The target is the CRP-like cAMP-binding protein from Saccharopolyspora.

Target sequence: MALPLPDGGYRTFRDHLSADEWHDLLRVGARVDFEPGGALLEEGDDGDHVLVLLSGACQIVGARLDQGRALLAVRWAGDVIGEQADLDQQPRSASAYALSKCSARLLRGTEFAAFIRRRRLDRQLTRYVSAKLRSNSSMVAELAGLSVKSKVAWLLCRLAAADEVDRFVQLSQRELADLLGMSRTSVAASLSDFRALGLLRTESHGVQVLKIDALRAEINPPEHM

Starting minibinder sequence: MDEIFKKYNGPNSQFRYTPEQLEVLKKVEEALDKLDEKSDEEGLELLKSLIKAMRENGIPGPA

In silico complex, binder last:
Amino acid sequence: MALPLPDGGYRTFRDHLSADEWHDLLRVGARVDFEPGGALLEEGDDGDHVLVLLSGACQIVGARLDQGRALLAVRWAGDVIGEQADLDQQPRSASAYALSKCSARLLRGTEFAAFIRRRRLDRQLTRYVSAKLRSNSSMVAELAGLSVKSKVAWLLCRLAAADEVDRFVQLSQRELADLLGMSRTSVAASLSDFRALGLLRTESHGVQVLKIDALRAEINPPEHM
Amino acid sequence: MDEIFKKYNGPNSQFRYTPEQLEVLKKVEEALDKLDEKSDEEGLELLKSLIKAMRENGIPGPA
Repeated sequence: MALPLPDGGYRTFRDHLSADEWHDLLRVGARVDFEPGGALLEEGDDGDHVLVLLSGACQIVGARLDQGRALLAVRWAGDVIGEQADLDQQPRSASAYALSKCSARLLRGTEFAAFIRRRRLDRQLTRYVSAKLRSNSSMVAELAGLSVKSKVAWLLCRLAAADEVDRFVQLSQRELADLLGMSRTSVAASLSDFRALGLLRTESHGVQVLKIDALRAEINPPEHM
Repeated sequence: MDEIFKKYNGPNSQFRYTPEQLEVLKKVEEALDKLDEKSDEEGLELLKSLIKAMRENGIPGPA
């Protein structure tokens, strides 16, 4: 198997915990489910709860008034979202929307804080949050340097790599465009080009990645092409 | 400053950070590089201050 694309350089919260610590966390709070497109977090809302993702993926988006939404991050199983608003005691600074069906544990901020204190996980939480900040800055910088076509390749590779079994990205062309801050026409043109190269197949409900290593090569800026 | 501008304000960026915001981002990156040198309590407090500084300067948070 080819090496997975670097995912932004961070370990999920689960990866910082022992199996026993993770299983204890799964017993806190209540299970909630989200359908694709559903809001996990909304910008401006009071941030008194945390979500621990068990399955699926979600996009983290921020508003840029003149340019609509901007993708800040992708989170998946093992991640925690919403913990930063609990840390700084301020309203949500970004929104989170399900990219696929998501399952999560919903904890009040006080329940999450109590868990961290009880298991003495302050260092693990600190390293996790710092890695998220570093990863988010790195992703923003990386995308800023990519062409329209390369951004499409970048997103598809990142989402497909998280599902090594199917390599299927359950996002419509409109959803891809919204995530990347691009027109649907630009996304469609990029997908058409990649399809003609045999790198992917488009379907009504998503994109099947066929040759992920070749698609990953389309991310690099064309310096000698 | 040209380096931080290229990193965050490249021609295809979804964001146009002001010089003030770029300076905040530079300081955040520098602080994160030194986080391992802090005690657990100092590290957490540093992270809280960085998140606050980003928010106060209109830099979108990563949630």

All structures and outcomes described here are computational predictions, and none has been tested experimentally.

## Variant 1: Leu35Ile and Ile51Leu

The starting design is the first template, the design to which changes are made and against which they are compared. Its Leu35, in helix 2, rests on target Thr126, and its Ile51, in helix 3, on target Gln84 and Asp88. With Leu35Ile and Ile51Leu, the variant outperforms the template in silico, and both changes are kept. Ile35 still meets target Thr126, while Leu51 contacts target Gln84, Leu87 and Leu133. Reaching these two leucines may improve hydrophobic packing, although this variant cannot separate the changes.

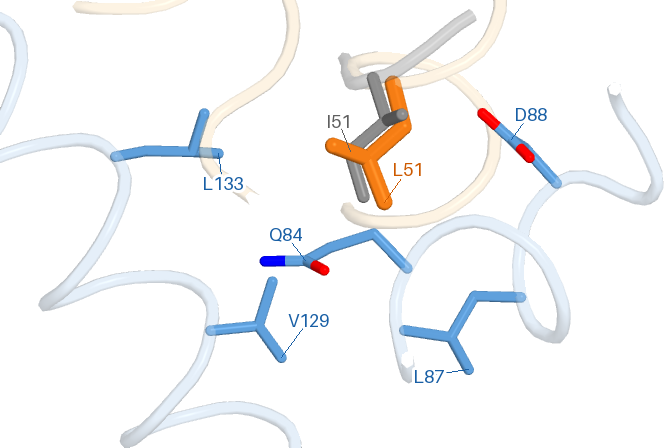
Ile51Leu, with the old side chain in gray, the new one in orange, and target Gln84, Leu87, Asp88, Val129 and Leu133 in blue. Dashes in these pictures mark polar contacts in a single prediction; the text follows the consensus of the predictions, so the two can differ.

## Variant 2: Gly10Ala

Gly10Ala adds a methyl group at a binder loop position with no steady target contact. The variant outperforms the template in silico and replaces it. Ala10 only grazes target Ala144, so the benefit may come from a less flexible loop or from adjustments elsewhere, including a new salt bridge between binder Asp33 and target Arg134.

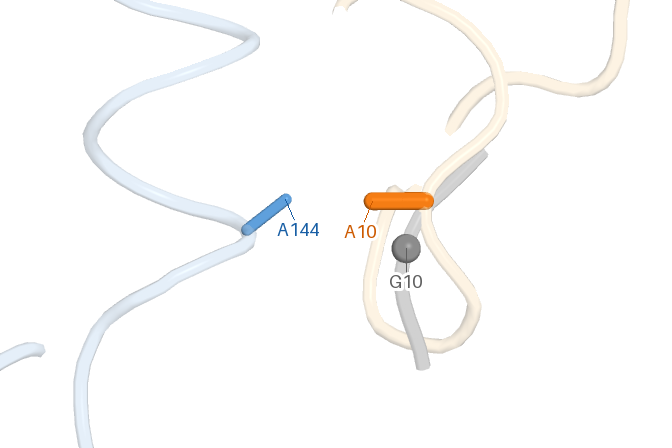
Gly10Ala beside target Ala144.

## Variant 3: Gly43Gln

Binder Gly43, in helix 3, lies at the edge of contact with target Thr126. In silico, Gly43Gln underperforms the template and is set aside. The glutamine makes the same marginal contact, while binder Ile35 loses target Thr126, and binder Asp36 and Lys38 lose backbone hydrogen bonds to target Arg123. The added bulk may ease the two surfaces apart.

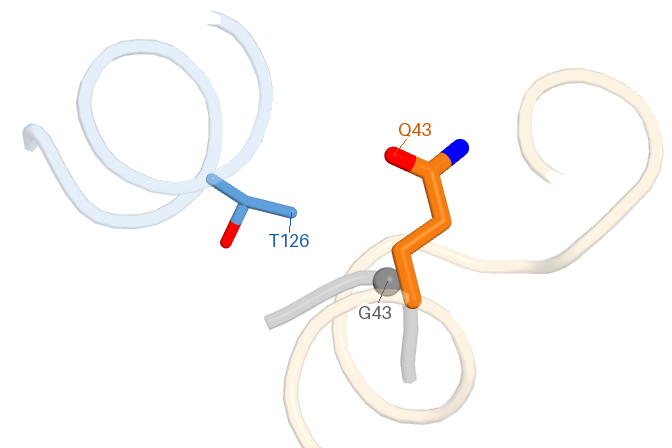
Gly43Gln beside target Thr126.

## Variant 4: Gln14Pro and Leu51Ile

Gln14Pro replaces a binder loop residue that contacts target Ala70 and Leu180 and hydrogen-bonds to the backbone of target Leu179. Leu51Ile reverts the helix 3 residue lying against target Gln84, Leu87 and Leu133. The pair underperforms in silico, so the template stands. Pro14 only brushes the target, and Ile51 trades target Leu133 for Asp88. Either the lost loop contacts or the less hydrophobic surroundings of Ile51 could be responsible.

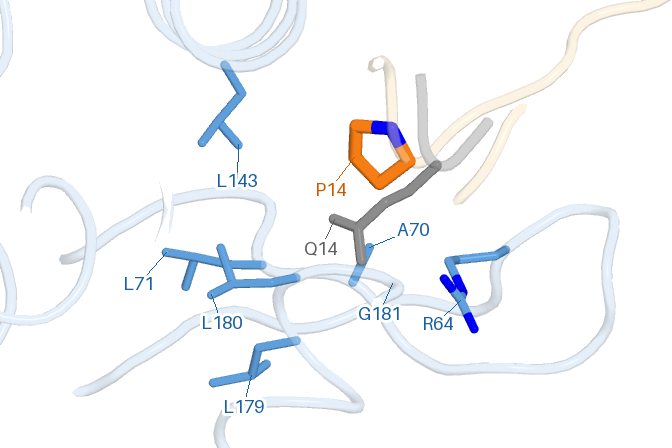
Gln14Pro with target residues including Arg64, Ala70, Leu179 and Leu180.

## Variant 5: Arg55His

In binder helix 3, Arg55 lies against target Gln90 and Ser93 and hydrogen-bonds to the backbone of target Pro91. Arg55His outperforms the template in silico and is carried forward. Histidine retains the Gln90 and Pro91 interactions. Elsewhere, binder Lys7 gains a hydrogen bond to target Ser137, and binder Phe15 reaches target Gly62 and Leu71. A shorter, largely uncharged side chain may let the binder settle more closely.

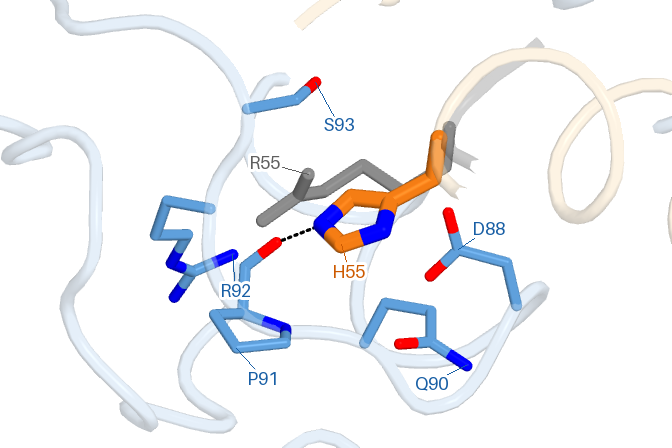
Arg55His with target Asp88, Gln90, Pro91, Arg92 and Ser93.

## Variant 6: Ser13Met and Pro60Gln

Ser13Met and Pro60Gln alter binder loop residues that make only glancing contacts, Ser13 with target Val140 and Ala144, and Pro60 with target Gly62, Ala63, Leu72 and Ser93. Together they underperform the template in silico, and neither is kept. Met13 settles on target Val140 and Ala144, and Gln60 contacts target Leu72 and hydrogen-bonds to target Ser93. However, binder Phe15 loses target Gly62, Leu71 and Val140. That loss may outweigh the gains, though it cannot be assigned to either change.

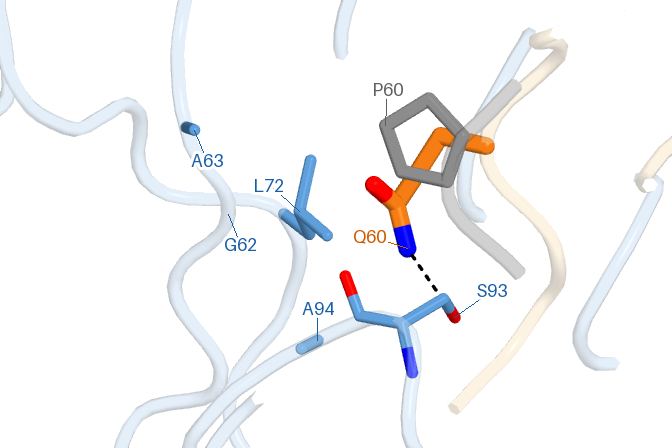
Pro60Gln with target Gly62, Ala63, Leu72, Ser93 and Ala94.

## Variant 7: Leu47Pro

Leu47Pro replaces a residue of binder helix 3 that sits against target Thr126 and Val129. The variant underperforms the template in silico by a wide margin and is dropped. No reliable binding arrangement is predicted, so its contacts cannot be described. Proline lacks the backbone amide hydrogen needed within a helix, and it probably distorts helix 3 while also removing a hydrophobic contact.

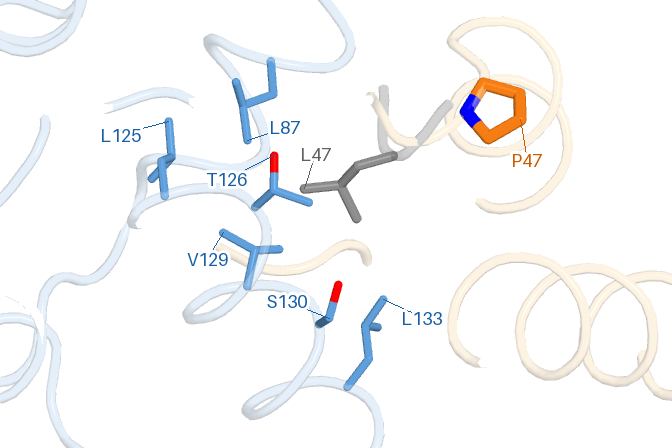
Leu47Pro laid onto the template's pose, with target residues including Thr126, Val129 and Leu133.

## Variant 8: Tyr8Lys

Binder Tyr8, in helix 1, leans on target Ser137. With Tyr8Lys, the design underperforms in silico, and tyrosine stays. The binder shifts on the target, leaving Lys8 in faint contact with target Arg69, while binder Lys7 loses target Ser137 and binder Asn12 loses target Ala144. The aromatic ring may position helix 1 in a way that a flexible, charged chain cannot.

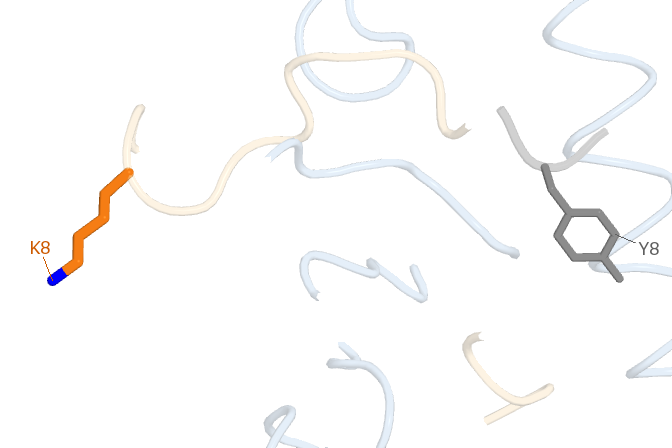
Tyr8Lys, with the template binder laid onto the variant's pose.

## Variant 9: Phe15His

From a binder loop, Phe15 nestles among target Gly62, Arg64, Ala70, Leu71, Leu72 and Val140. Phe15His underperforms the template in silico and is not retained. Histidine keeps only light contact with target Ala70 and Leu72. Its smaller, more polar ring appears poorly suited to this mostly nonpolar patch.

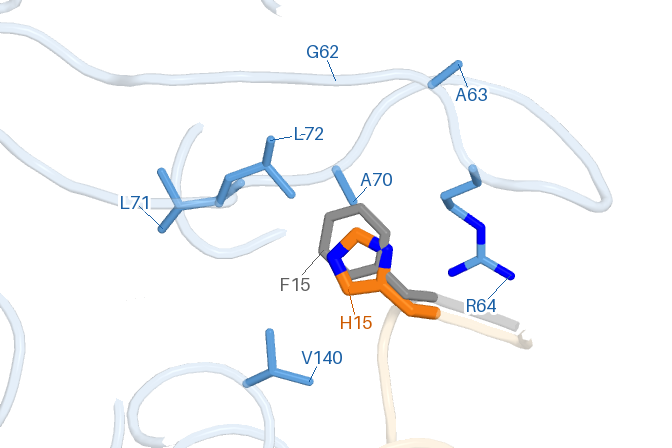
Phe15His with target residues including Gly62, Ala70, Leu72 and Val140.

## Variant 10: Asp40Tyr

Asp40, in binder helix 3, lies against target Arg123 and forms a salt bridge with it. In silico, Asp40Tyr greatly underperforms the template, which keeps its aspartate. Tyrosine contacts target Asp122 and Arg123 but has no negative charge to pair with the arginine. The missing salt bridge is a likely cause, and the loss of several distant contacts made by binder Phe15 may contribute.

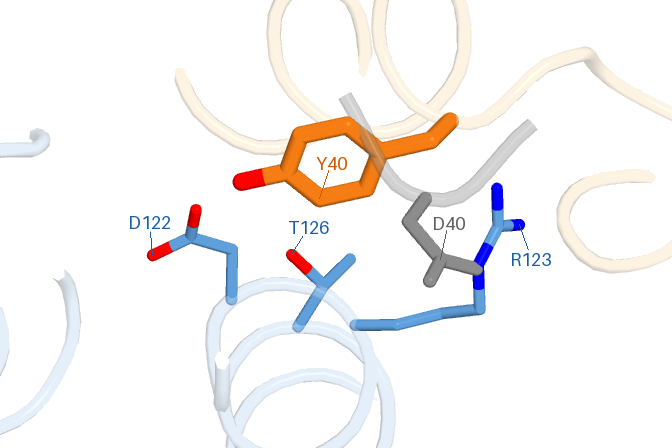
Asp40Tyr with target Asp122, Arg123 and Thr126.

## Variant 11: Gly61Leu

In the binder's C-terminal loop, Gly61 hydrogen-bonds through its backbone to target Ser93. Gly61Leu roughly matches the template in silico and is not adopted. Leucine preserves that bond and touches target Gln84, but binder Pro62 loses its own contact with Gln84. One contact may simply substitute for the other.

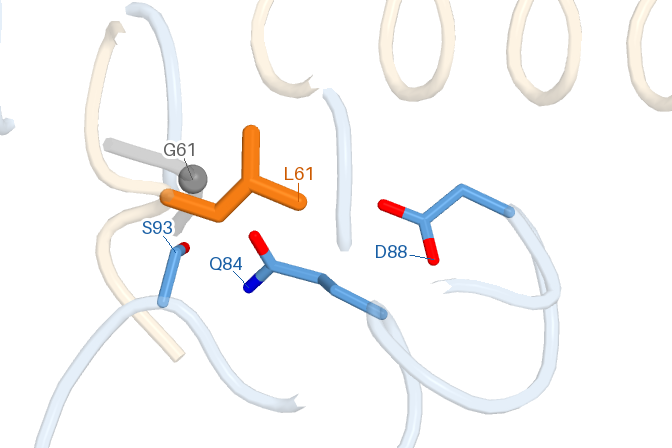
Gly61Leu with target Gln84, Asp88 and Ser93.

## Variant 12: His55Ser

His55Ser shortens the binder helix 3 residue that contacts target Gln90 and hydrogen-bonds to the backbone of target Pro91. Variant and template are about level in silico, and histidine remains. Serine keeps the Gln90 contact without the hydrogen bond. That bond therefore seems dispensable, and the gain from Arg55His may owe more to removing arginine than to adding histidine.

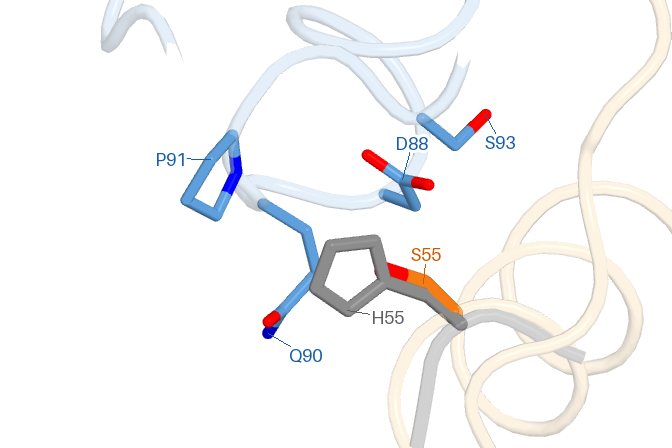
His55Ser with target Asp88, Gln90, Pro91 and Ser93.

## Variant 13: Pro62Asp

Pro62, in the binder's C-terminal loop, contacts target Gln84, Lys132 and Leu133, and its backbone hydrogen-bonds to target Arg75 and Asn136. Pro62Asp makes little difference in silico, so the template is unchanged. Aspartate forms salt bridges with target Arg75 and Lys132 but also approaches the negatively charged target Glu83. That repulsion and the loss of proline packing may cancel the benefit of the new charge pairs.

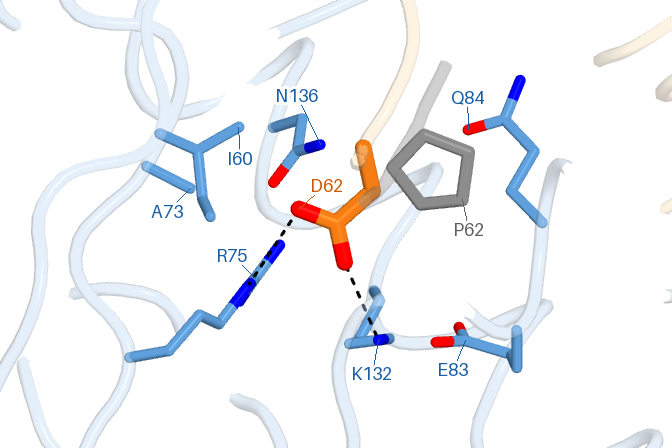
Pro62Asp with target residues including Arg75, Glu83, Gln84 and Lys132.

## Variant 14: Leu32Ala

Binder Leu32, in helix 2, fits against target Ser130, Leu133 and Arg134, and its backbone hydrogen-bonds to that arginine. Leu32Ala underperforms the template severely in silico and is discarded. Alanine touches only target Arg134. The truncation probably leaves a gap against the target helix, where leucine buries nonpolar surface.

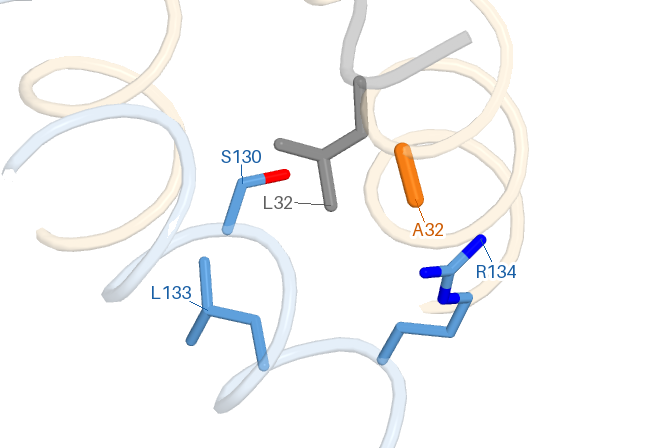
Leu32Ala with target Ser130, Leu133 and Arg134.

## Variant 15: Phe15Trp

Phe15Trp enlarges the binder loop residue that contacts target Gly62, Arg64, Ala70, Leu71, Leu72 and Val140. The variant underperforms in silico, leaving phenylalanine in the template. Tryptophan covers much the same patch, exchanging target Leu71 for target Ala63, but binder Lys7 and Pro62 lose hydrogen bonds to target Ser137 and Asn136, respectively. Taken with Phe15His, this suggests a site that prefers a nonpolar ring of phenylalanine's size.

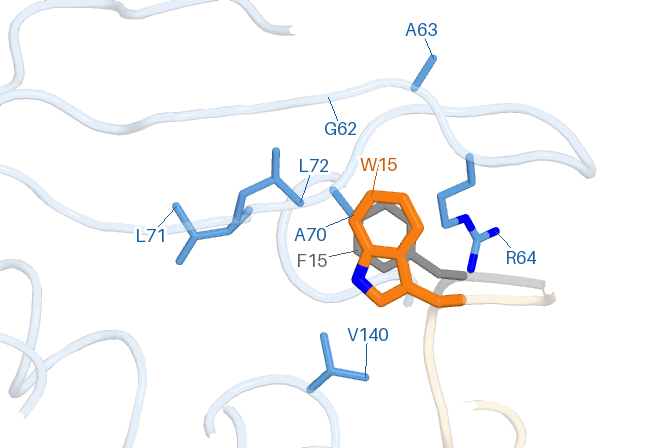
Phe15Trp with target residues including Ala63, Arg64, Ala70, Leu72 and Val140.

## Variant 16: Ile35Ser

Ile35, in binder helix 2, rests on target Thr126. By a large margin, Ile35Ser underperforms the template in silico, and it is not kept. Serine loses that contact and only skims target Arg134, while neighboring binder Asp36 loses its salt bridge and backbone hydrogen bond to target Arg123. A bulky hydrophobic residue here may both cover the target surface and hold the adjacent polar contacts in place.

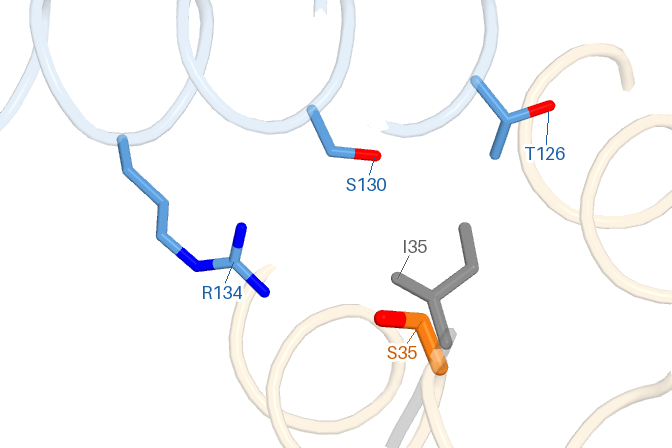
Ile35Ser with target Thr126, Ser130 and Arg134.

## Variant 17: Gln14Pro

Gln14Pro is now made alone, in a template where this binder loop residue contacts only target Ala70. In silico the variant is about on a par with the template, and glutamine is retained. Proline keeps the Ala70 contact. This tolerance points to Leu51Ile as the likelier liability in variant 4, although the template has since acquired Arg55His.

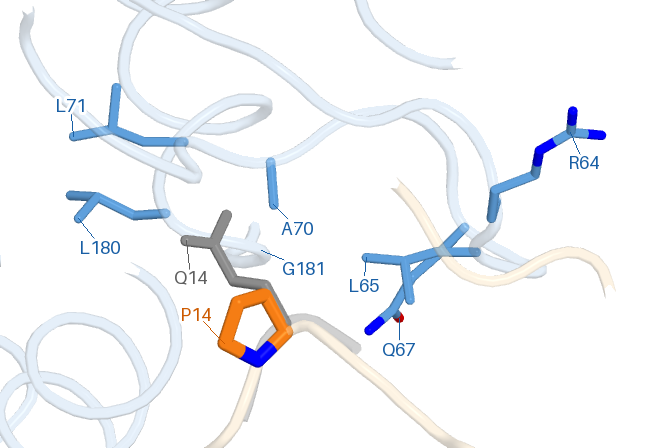
Gln14Pro with target residues including Arg64, Ala70, Leu71 and Leu180.

## The final design and what the target favors

The best design is variant 5, which carries Gly10Ala, Leu35Ile, Ile51Leu and Arg55His. It far outperforms the starting design in silico, and its interface is predicted with confidence.

Final sequence: MDEIFKKYNAPNSQFRYTPEQLEVLKKVEEALDKIDEKSDEEGLELLKSLLKAMHENGIPGPA

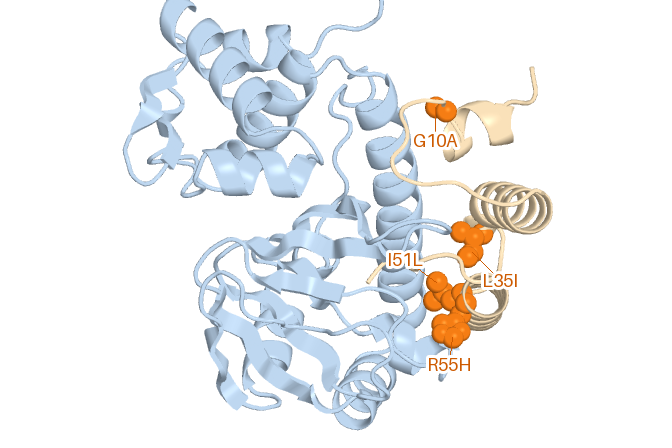
The whole final complex, with the target in pale blue, the binder in pale orange and the side chains that differ from the start as orange spheres.

The predictions favor a hydrophobic binder face along the target helix bearing Thr126, Val129 and Leu133. Binder Leu32, Ile35 and Leu47 carry this face, and leucine probably suits position 51 better than isoleucine. At its edge, the predictions favor an acidic residue at binder position 40, which joins binder Asp36 in pairing with target Arg123. They also favor two aromatic binder residues, Phe15 on the patch around target Ala70, Leu72 and Val140, and Tyr8 against target Ser137. Elsewhere in the binder, alanine is preferred to glycine at position 10, glycine to glutamine at 43, and a side chain shorter than arginine at 55.

The changes most strongly disfavored in the binder are shrinking Leu32 or Ile35, placing proline at position 47 and replacing the charged Asp40 with tyrosine. Binder positions 14, 61 and 62 tolerate the single changes tried without benefiting from them. Added contacts alone do not ensure better predicted binding, particularly when they come at the expense of the existing hydrophobic, aromatic and charged anchors.